The target was an MmcQ/YjbR family DNA-binding protein.

Target sequence: MKNRKEVIDYCMTFKDVYEDYPFHDENWTIMRCKDNKKIFACIFLRGDDIWVNIKASPEWIDFWRNAWSSVIPAYHMNKNHWNSLILNGVIPEQDIKRMIAESYDLVKPKGKQKSKRVTENR

Starting minibinder: QDEEEKEELIEKIEELIKQLIKAIFEFIKEMAALLIKYANLKNGGSDEEAIEEVEDLIDMYFVFFMNDYEDLIEEIEELIEELQ

Folding the sequences together gives this model.
Amino acid sequence: MKNRKEVIDYCMTFKDVYEDYPFHDENWTIMRCKDNKKIFACIFLRGDDIWVNIKASPEWIDFWRNAWSSVIPAYHMNKNHWNSLILNGVIPEQDIKRMIAESYDLVKPKGKQKSKRVTENR
Amino acid sequence: QDEEEKEELIEKIEELIKQLIKAIFEFIKEMAALLIKYANLKNGGSDEEAIEEVEDLIDMYFVFFMNDYEDLIEEIEELIEELQ
Repeated sequence: MKNRKEVIDYCMTFKDVYEDYPFHDENWTIMRCKDNKKIFACIFLRGDDIWVNIKASPEWIDFWRNAWSSVIPAYHMNKNHWNSLILNGVIPEQDIKRMIAESYDLVKPKGKQKSKRVTENR
Repeated sequence: QDEEEKEELIEKIEELIKQLIKAIFEFIKEMAALLIKYANLKNGGSDEEAIEEVEDLIDMYFVFFMNDYEDLIEEIEELIEELQ
């Protein structure tokens, strides 16, 4: 997975997502969830490579950075919550897809999990 | 037990507020640097392409910060609701 179209096509396999182009620069494709409009992936060309910014949980953000040299603290986004994936052949496709899917899962609407926490008695 | 859970929730909220304050400071610092660069390009007679690039960076930082800020605020609100 190395080009913008391949990444967009994979992102579009998730439920209720859309492409957004909020900047005058057409280079940045922002993938969002429809219900909450939150960003789960940013796709852009930088130098000769496609880059993808994705959200990572606190438990996994450093794991991925240590796993692959092409996973680095995010370009232009909060480096405590986001990673950049440089799609230059270093990161296996299965791990690219996994990180994108993890970002979508973190961002997608959670629904009302009122759980049945016993609410008690008031 | 419920008292321990409430104390843990309060500690989580305090930690998230510290993260939010840090994110705001970093945003202000980055935005100030971009605004200074923008002013220098405008006053120095730089070409329009260089100016537009900085304008896009300013827009990007604002969009991305607001997205991150909204996530942190929602998480804090959910934890506050759990205290009640």

Every structure and binding outcome here came from computation, not from measurement.

## Mutant 1: A33K, D68N

Binder residue A33 had no lasting target contact, while D68 hydrogen-bonded to the target's N78 and H81. Grafting A33K and D68N onto the starting design, the first incumbent, loosened its predicted grip.

K33 touched nothing, and N68 kept only the bond to N78. The binder's Y61 also lost the target's H76. The missing carboxylate was the likelier culprit, though this pair could not establish that.

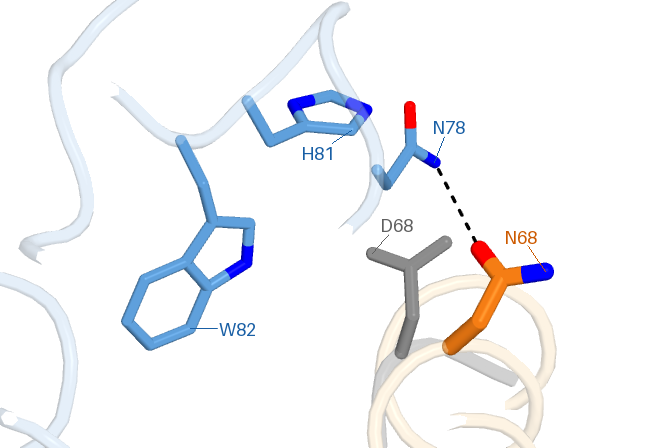
D68N near the target's N78, H81 and W82, with the old side chain gray, the new one orange and target residues blue. In every panel, a dashed line is a polar contact in that particular model; some don't hold up in repeat predictions, and the text doesn't count them.

## Mutant 2: Q19E

Q19, on the binder's first helix, only grazed the target's H81. In the modelled complex, the Q19E variant bound more favorably and became the incumbent.

E19 lay against H81 and hydrogen-bonded to it. Glutamate has glutamine's reach but is a stronger acceptor, which probably turned a passing contact into a useful one.

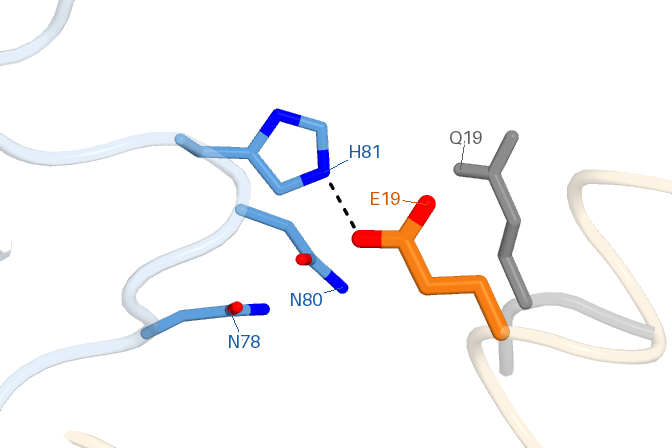
Q19E beside the target's N78, N80 and H81.

## Mutant 3: V54A, E75M

Neither V54 nor E75, both on the second helix, consistently met the target. After V54A and E75M, predicted affinity was higher, and both were carried forward.

A54 made no contact, but M75 settled against the target's H81, and E19 added hydrogen bonds to the target's N78 and N80. Methionine's flexible, nonpolar chain plausibly suited the histidine ring, although neither substitution was tested alone.

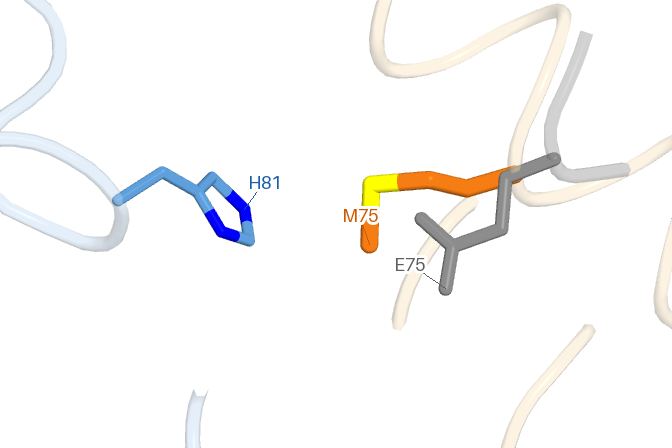
E75M beside the target's H81.

## Mutant 4: M60I

M60 rested against the target's F23, W28 and H76. The prediction was that M60I would render the binder less potent than the incumbent, so it was dropped.

I60 kept F23 and H76 but lost W28, perhaps because a shorter, branched side chain fitted this aromatic patch less well. The binder's D56 also ended up near the target's similarly charged D25.

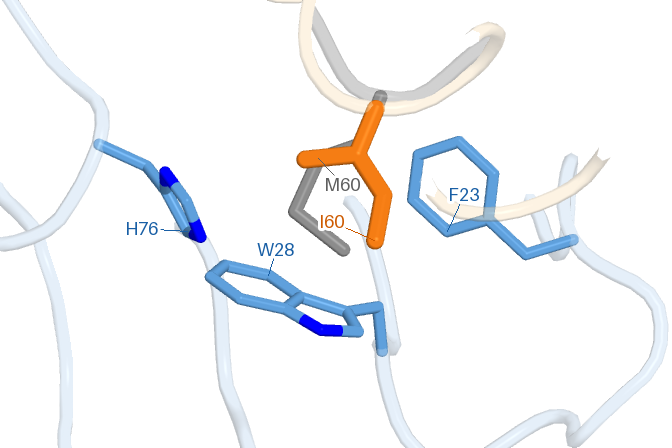
M60I among the target's F23, W28 and H76.

## Mutant 5: M60I, E78D

M60 had the same aromatic partners, and the binder's E78 lay along the target's K110 in a salt bridge. Here's what M60I with E78D did: it lowered computed affinity, and the incumbent stayed.

D78 kept the bridge without the packing, and M75 lost the target's H81. This time I60 did reach W28, so losing that contact could not fully explain isoleucine's showing. D56 again sat near the target's D25.

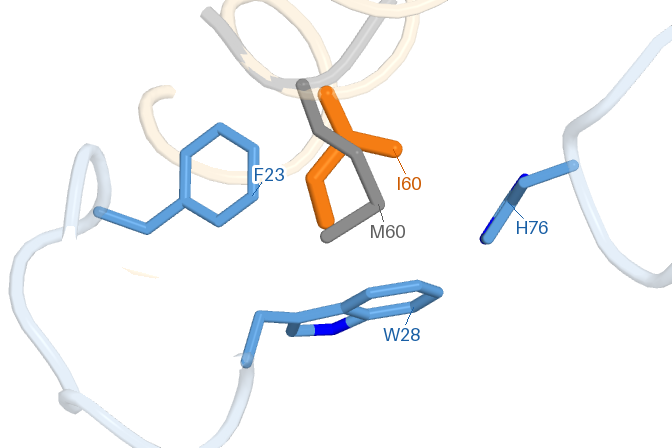
M60I with the target's F23, W28 and H76.

## Mutant 6: D71E

D71 formed salt bridges with the target's K38 and K55. Putting D71E into the incumbent greatly weakened its predicted hold, and it was discarded.

E71 retained only K55, and E19 lost its bonds to the target's N78 and N80. The charge was unchanged, so the extra methylene presumably misplaced the carboxylate.

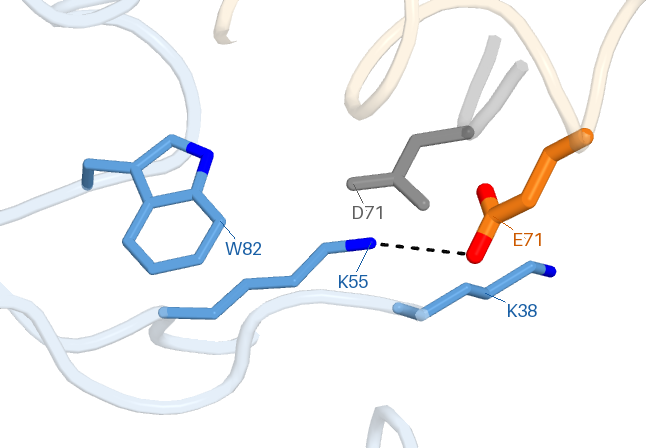
D71E near the target's K38, K55 and W82.

## Mutant 7: M60I, V63F

M60 sat against the target's F23, W28 and H76, while V63 reached only F23. In the computed complex, the M60I/V63F variant bound more favorably and took over as the incumbent.

I60 gave up W28, but F63 spread across the target's P22, F23, I30 and I39, and the binder's E52 gained a hydrogen bond to the target's H24. Since M60I alone had been unfavorable, the gain most likely came from phenylalanine covering nonpolar surface that valine could not reach.

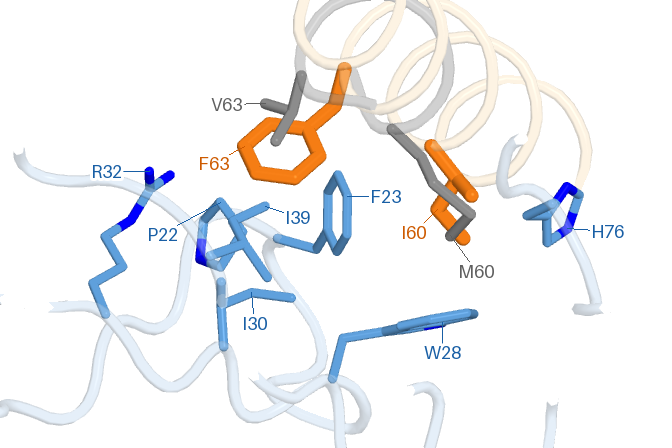
V63F and M60I among the target's P22, F23, W28, I30, R32, I39 and H76.

## Mutant 8: E19D, F63W

E19 hydrogen-bonded to the target's N78, N80 and H81, and F63 covered its P22, F23, I30 and I39. After E19D and F63W, expected affinity was much lower, so neither was kept.

Both new residues kept the same partners, which left the size of the drop unexplained. Elsewhere, N67 lost the target's I39 and E78 lost its K110. The bulkier indole may have disturbed the fit, but the shorter acid could also have contributed.

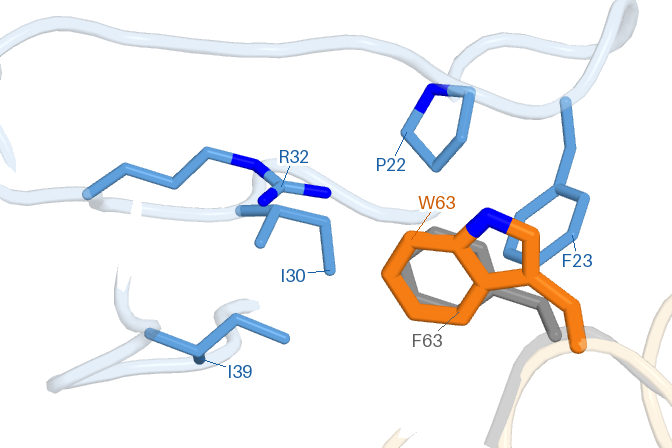
F63W against the target's P22, F23, I30, R32 and I39.

## Mutant 9: K12L, E82A

Neither K12 nor E82 had a regular partner on the target. Together, K12L and E82A were predicted to leave the binder far less potent, and the incumbent stood.

The mutant could not be placed reliably on the target. The original contacts offered no explanation.

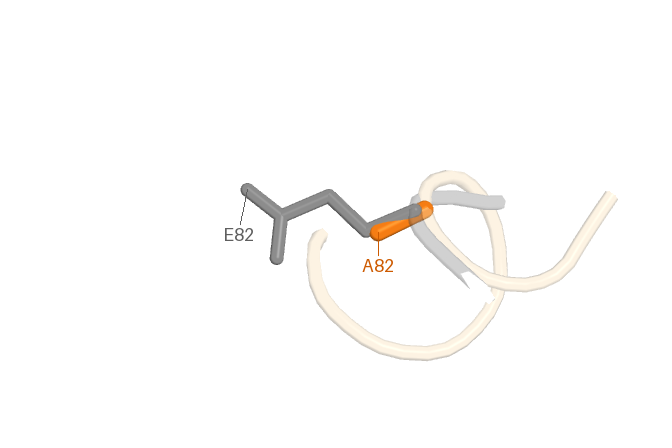
E82A, with the variant overlaid on the incumbent's pose and no target residue near enough to draw.

## Mutant 10: E19D, L72I

E19 bonded to the target's N78, N80 and H81, while L72 merely brushed N78 and H81. Here the effect of E19D with L72I was lower predicted affinity, and both were dropped.

D19 lost the hydrogen bonds and only skimmed N80, and I72 stayed marginal. Aspartate had made those bonds in mutant 8, so it seemed able to reach them, but less dependably than glutamate. L72I's share was unknown.

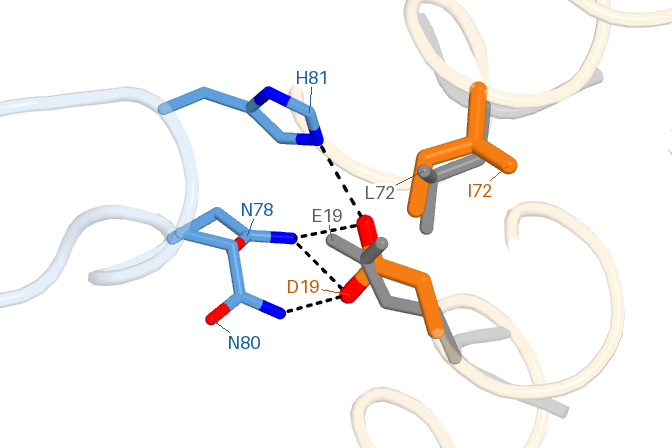
E19D and L72I near the target's N78, N80 and H81.

## Mutant 11: E5K, D68E

E5 had no stable target contact, and D68 sat against the target's N78, hydrogen-bonded to it. Adding E5K and D68E loosened the predicted grip, so the incumbent remained.

K5 found no partner and E68 kept the N78 contacts, while E78 lost its bridge to the target's K110. The longer acid might have shifted the helix, but the contacts did not identify a cause.

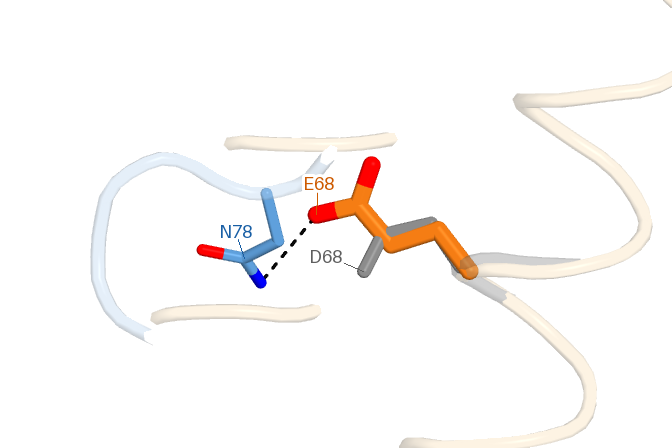
D68E beside the target's N78.

## Mutant 12: D68N

D68's partner was still the target's N78. In the modelled complex, the D68N variant bound far less favorably than the incumbent and was rejected.

No trustworthy binding arrangement emerged. Asparagine is nearly aspartate's size, so this single substitution suggested that the carboxylate itself mattered, consistent with mutant 1.

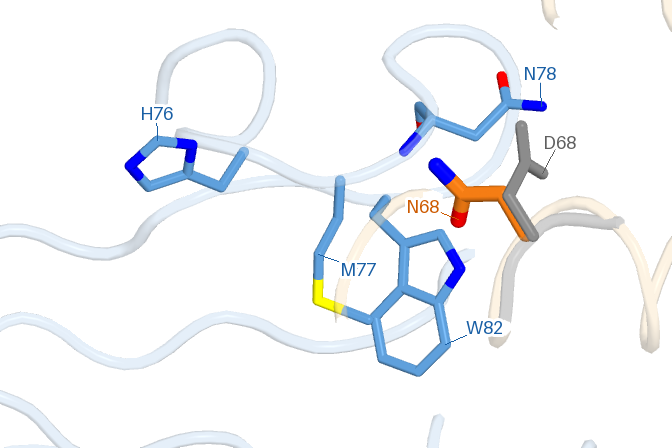
D68N overlaid on the incumbent's pose, near the target's H76, M77, N78 and W82.

## Mutant 13: D56N

D56 lay close to the target's D25, a pairing of negative charges. After D56N, computed affinity was much lower, and the aspartate stayed.

N56 made only glancing contact with the target's H24, and E52 lost both its hydrogen bond and its packing there. Any relief from repulsion was apparently outweighed, perhaps because D56 helped position this stretch of helix against the H24 loop.

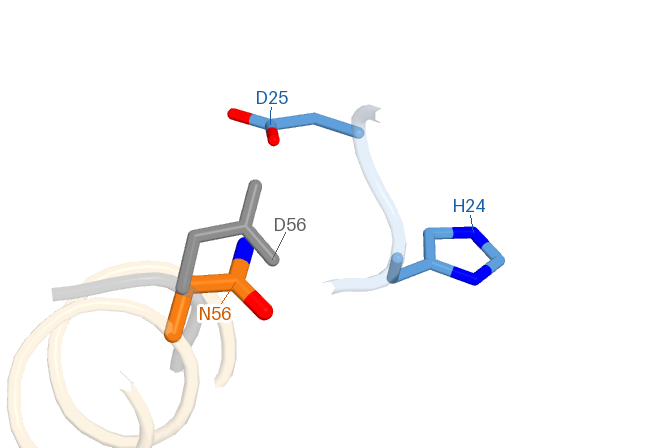
D56N near the target's H24 and D25.

## Mutant 14: D68N, E78D

D68 bonded to the target's N78, and the binder's E78 paired with the target's K110. D68N with E78D was expected to render the binder much less potent, and the pair was discarded.

Again the placement on the target was too uncertain to interpret. D68N alone had done the same, so this said little about E78D beyond its providing no rescue.

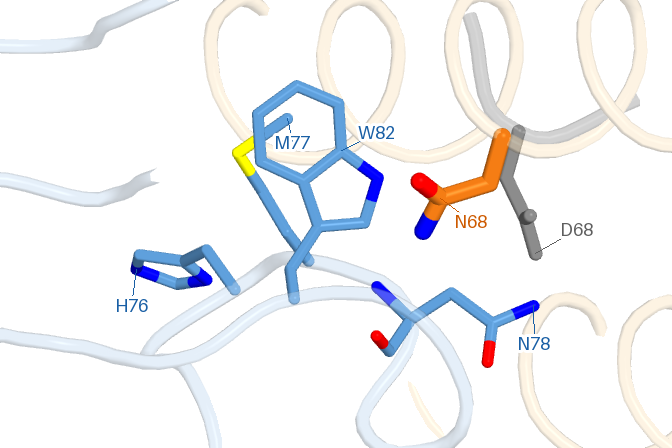
D68N superposed on the incumbent's pose, with the target's H76, M77, N78 and W82.

## Mutant 15: F64Y

F64 nestled among the target's F23, W28, C42, H76 and M77. Here's what F64Y did to the prediction: it cut affinity sharply, leaving the incumbent in place.

Y64 kept W28, H76 and M77 but lost F23 and C42. This largely nonpolar pocket probably could not accommodate the hydroxyl without displacing the ring.

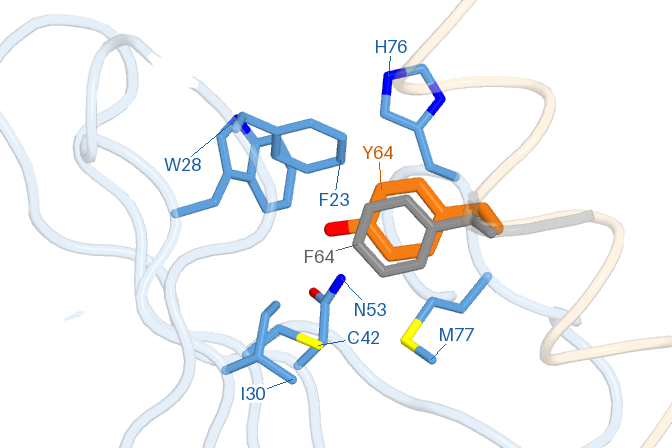
F64Y among the target's F23, W28, I30, C42, N53, H76 and M77.

## Mutant 16: E5R, Y61H

E5 had no persistent partner, and Y61 only grazed the target's H76. Grafting E5R and Y61H onto the incumbent left its predicted grip about the same, and they were not adopted.

R5 made no lasting contact, and H61 was as peripheral as the tyrosine. Both positions appeared to contribute little.

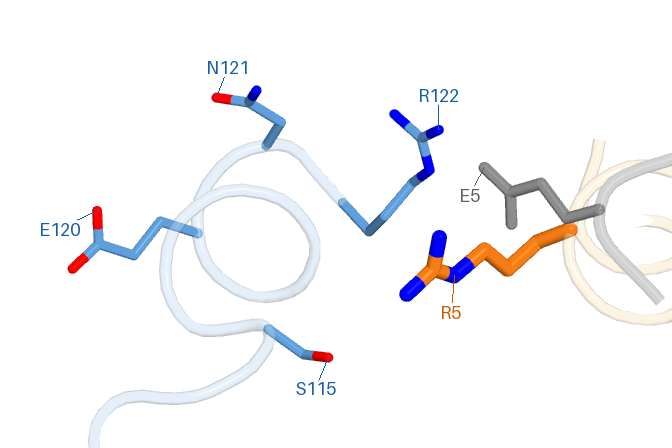
E5R with the target's S115, E120, N121 and R122.

## Mutant 17: E19K

E19 hydrogen-bonded to the target's N78, N80 and H81. In the computed complex, the E19K variant bound much less favorably and was set aside.

K19 lost all those partners, and the binder's salt bridges from D71 to the target's K38 and from E78 to its K110 also disappeared. Lysine cannot accept hydrogen bonds as a carboxylate does, which probably released an anchor for the wider interface.

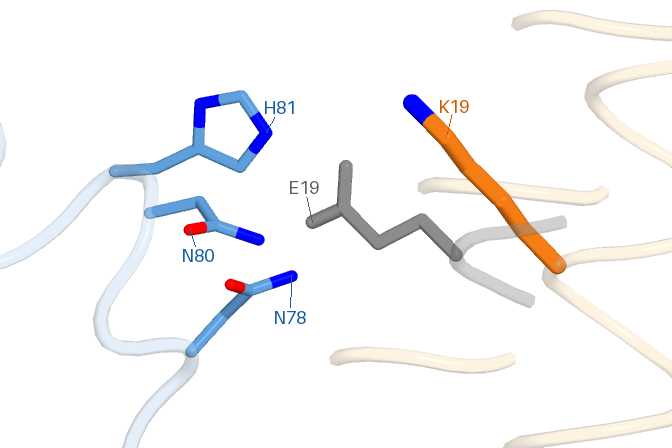
E19K near the target's N78, N80 and H81.

## Mutant 18: E19R, E78I

E19 held the same polar cluster, and the binder's E78 bridged to the target's K110. After E19R and E78I, predicted affinity was far lower, and neither was retained.

The models gave no dependable complex. A positive charge at position 19 was a plausible cause, given E19K, but isoleucine also removed the charge that had paired with K110.

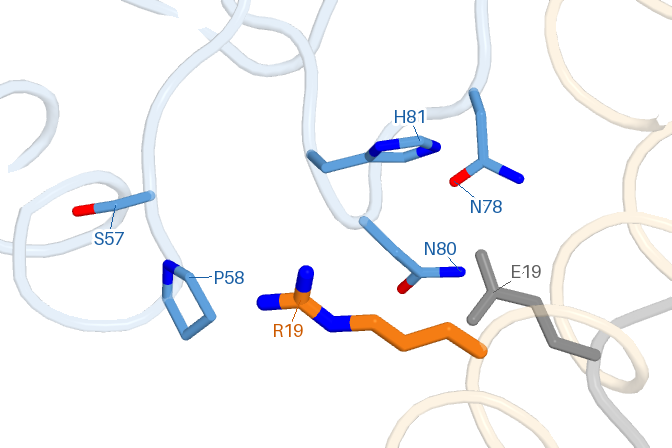
E19R near the target's S57, P58, N78, N80 and H81.

## Mutant 19: E82A

E82, near the binder's C-terminus, had no consistent target contact. E82A was predicted to leave the binder about equally potent, so the incumbent was kept.

A82 touched nothing, and E78's bridge to the target's K110 vanished at no evident cost. This pointed to K12L, alone or in combination, as the trouble in mutant 9.

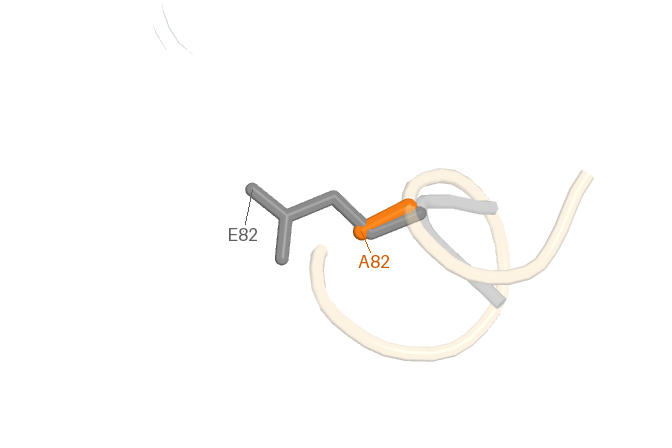
E82A, with no target residue close enough to be drawn.

## The final design

Mutant 7 was the best overall, carrying Q19E, V54A, M60I, V63F and E75M. Its interface was modelled with confidence, and its predicted binding was far better than the starting design's.

Final sequence: QDEEEKEELIEKIEELIKELIKAIFEFIKEMAALLIKYANLKNGGSDEEAIEEAEDLIDIYFFFFMNDYEDLIEMIEELIEELQ

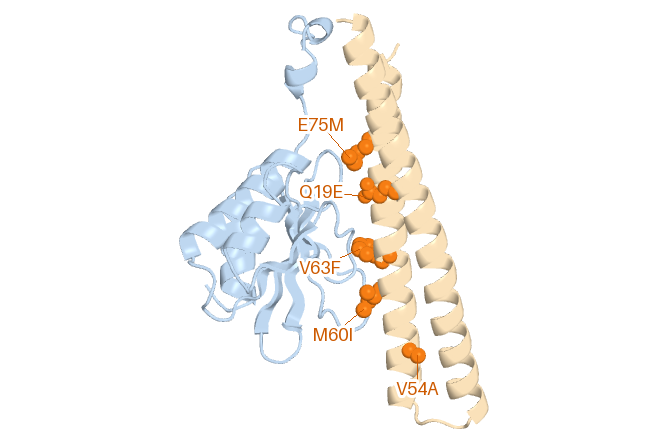
The final complex, with the target pale blue, the binder pale orange and side chains that differ from the start as orange spheres.

## What the predictions favored

The predictions favored a nonpolar core on the binder's second helix: phenylalanine at 63 over the target's P22, F23, I30 and I39, and phenylalanine at 64 against its F23, W28, C42, H76 and M77. Tyrosine at 64 was strongly disfavored, as was tryptophan at 63 in its only, paired test. Isoleucine at 60 came along with F63, but methionine had fared better in the direct comparison.

Around that core, the models preferred acids of particular lengths: glutamate at 19 for the target's N78, N80 and H81, aspartate at 68 for its N78, and aspartate at 71 for its K38. Binder E52 and E74 added contacts with the target's H24 and K38, respectively, and M75 covered its H81, though none was tested alone. The bridge from E78 to the target's K110 looked dispensable.

The clearest things to avoid were a positive charge at 19, a longer acid at 71, and an amide at 68 or 56, even though D56 appeared to be repelled by the target's D25.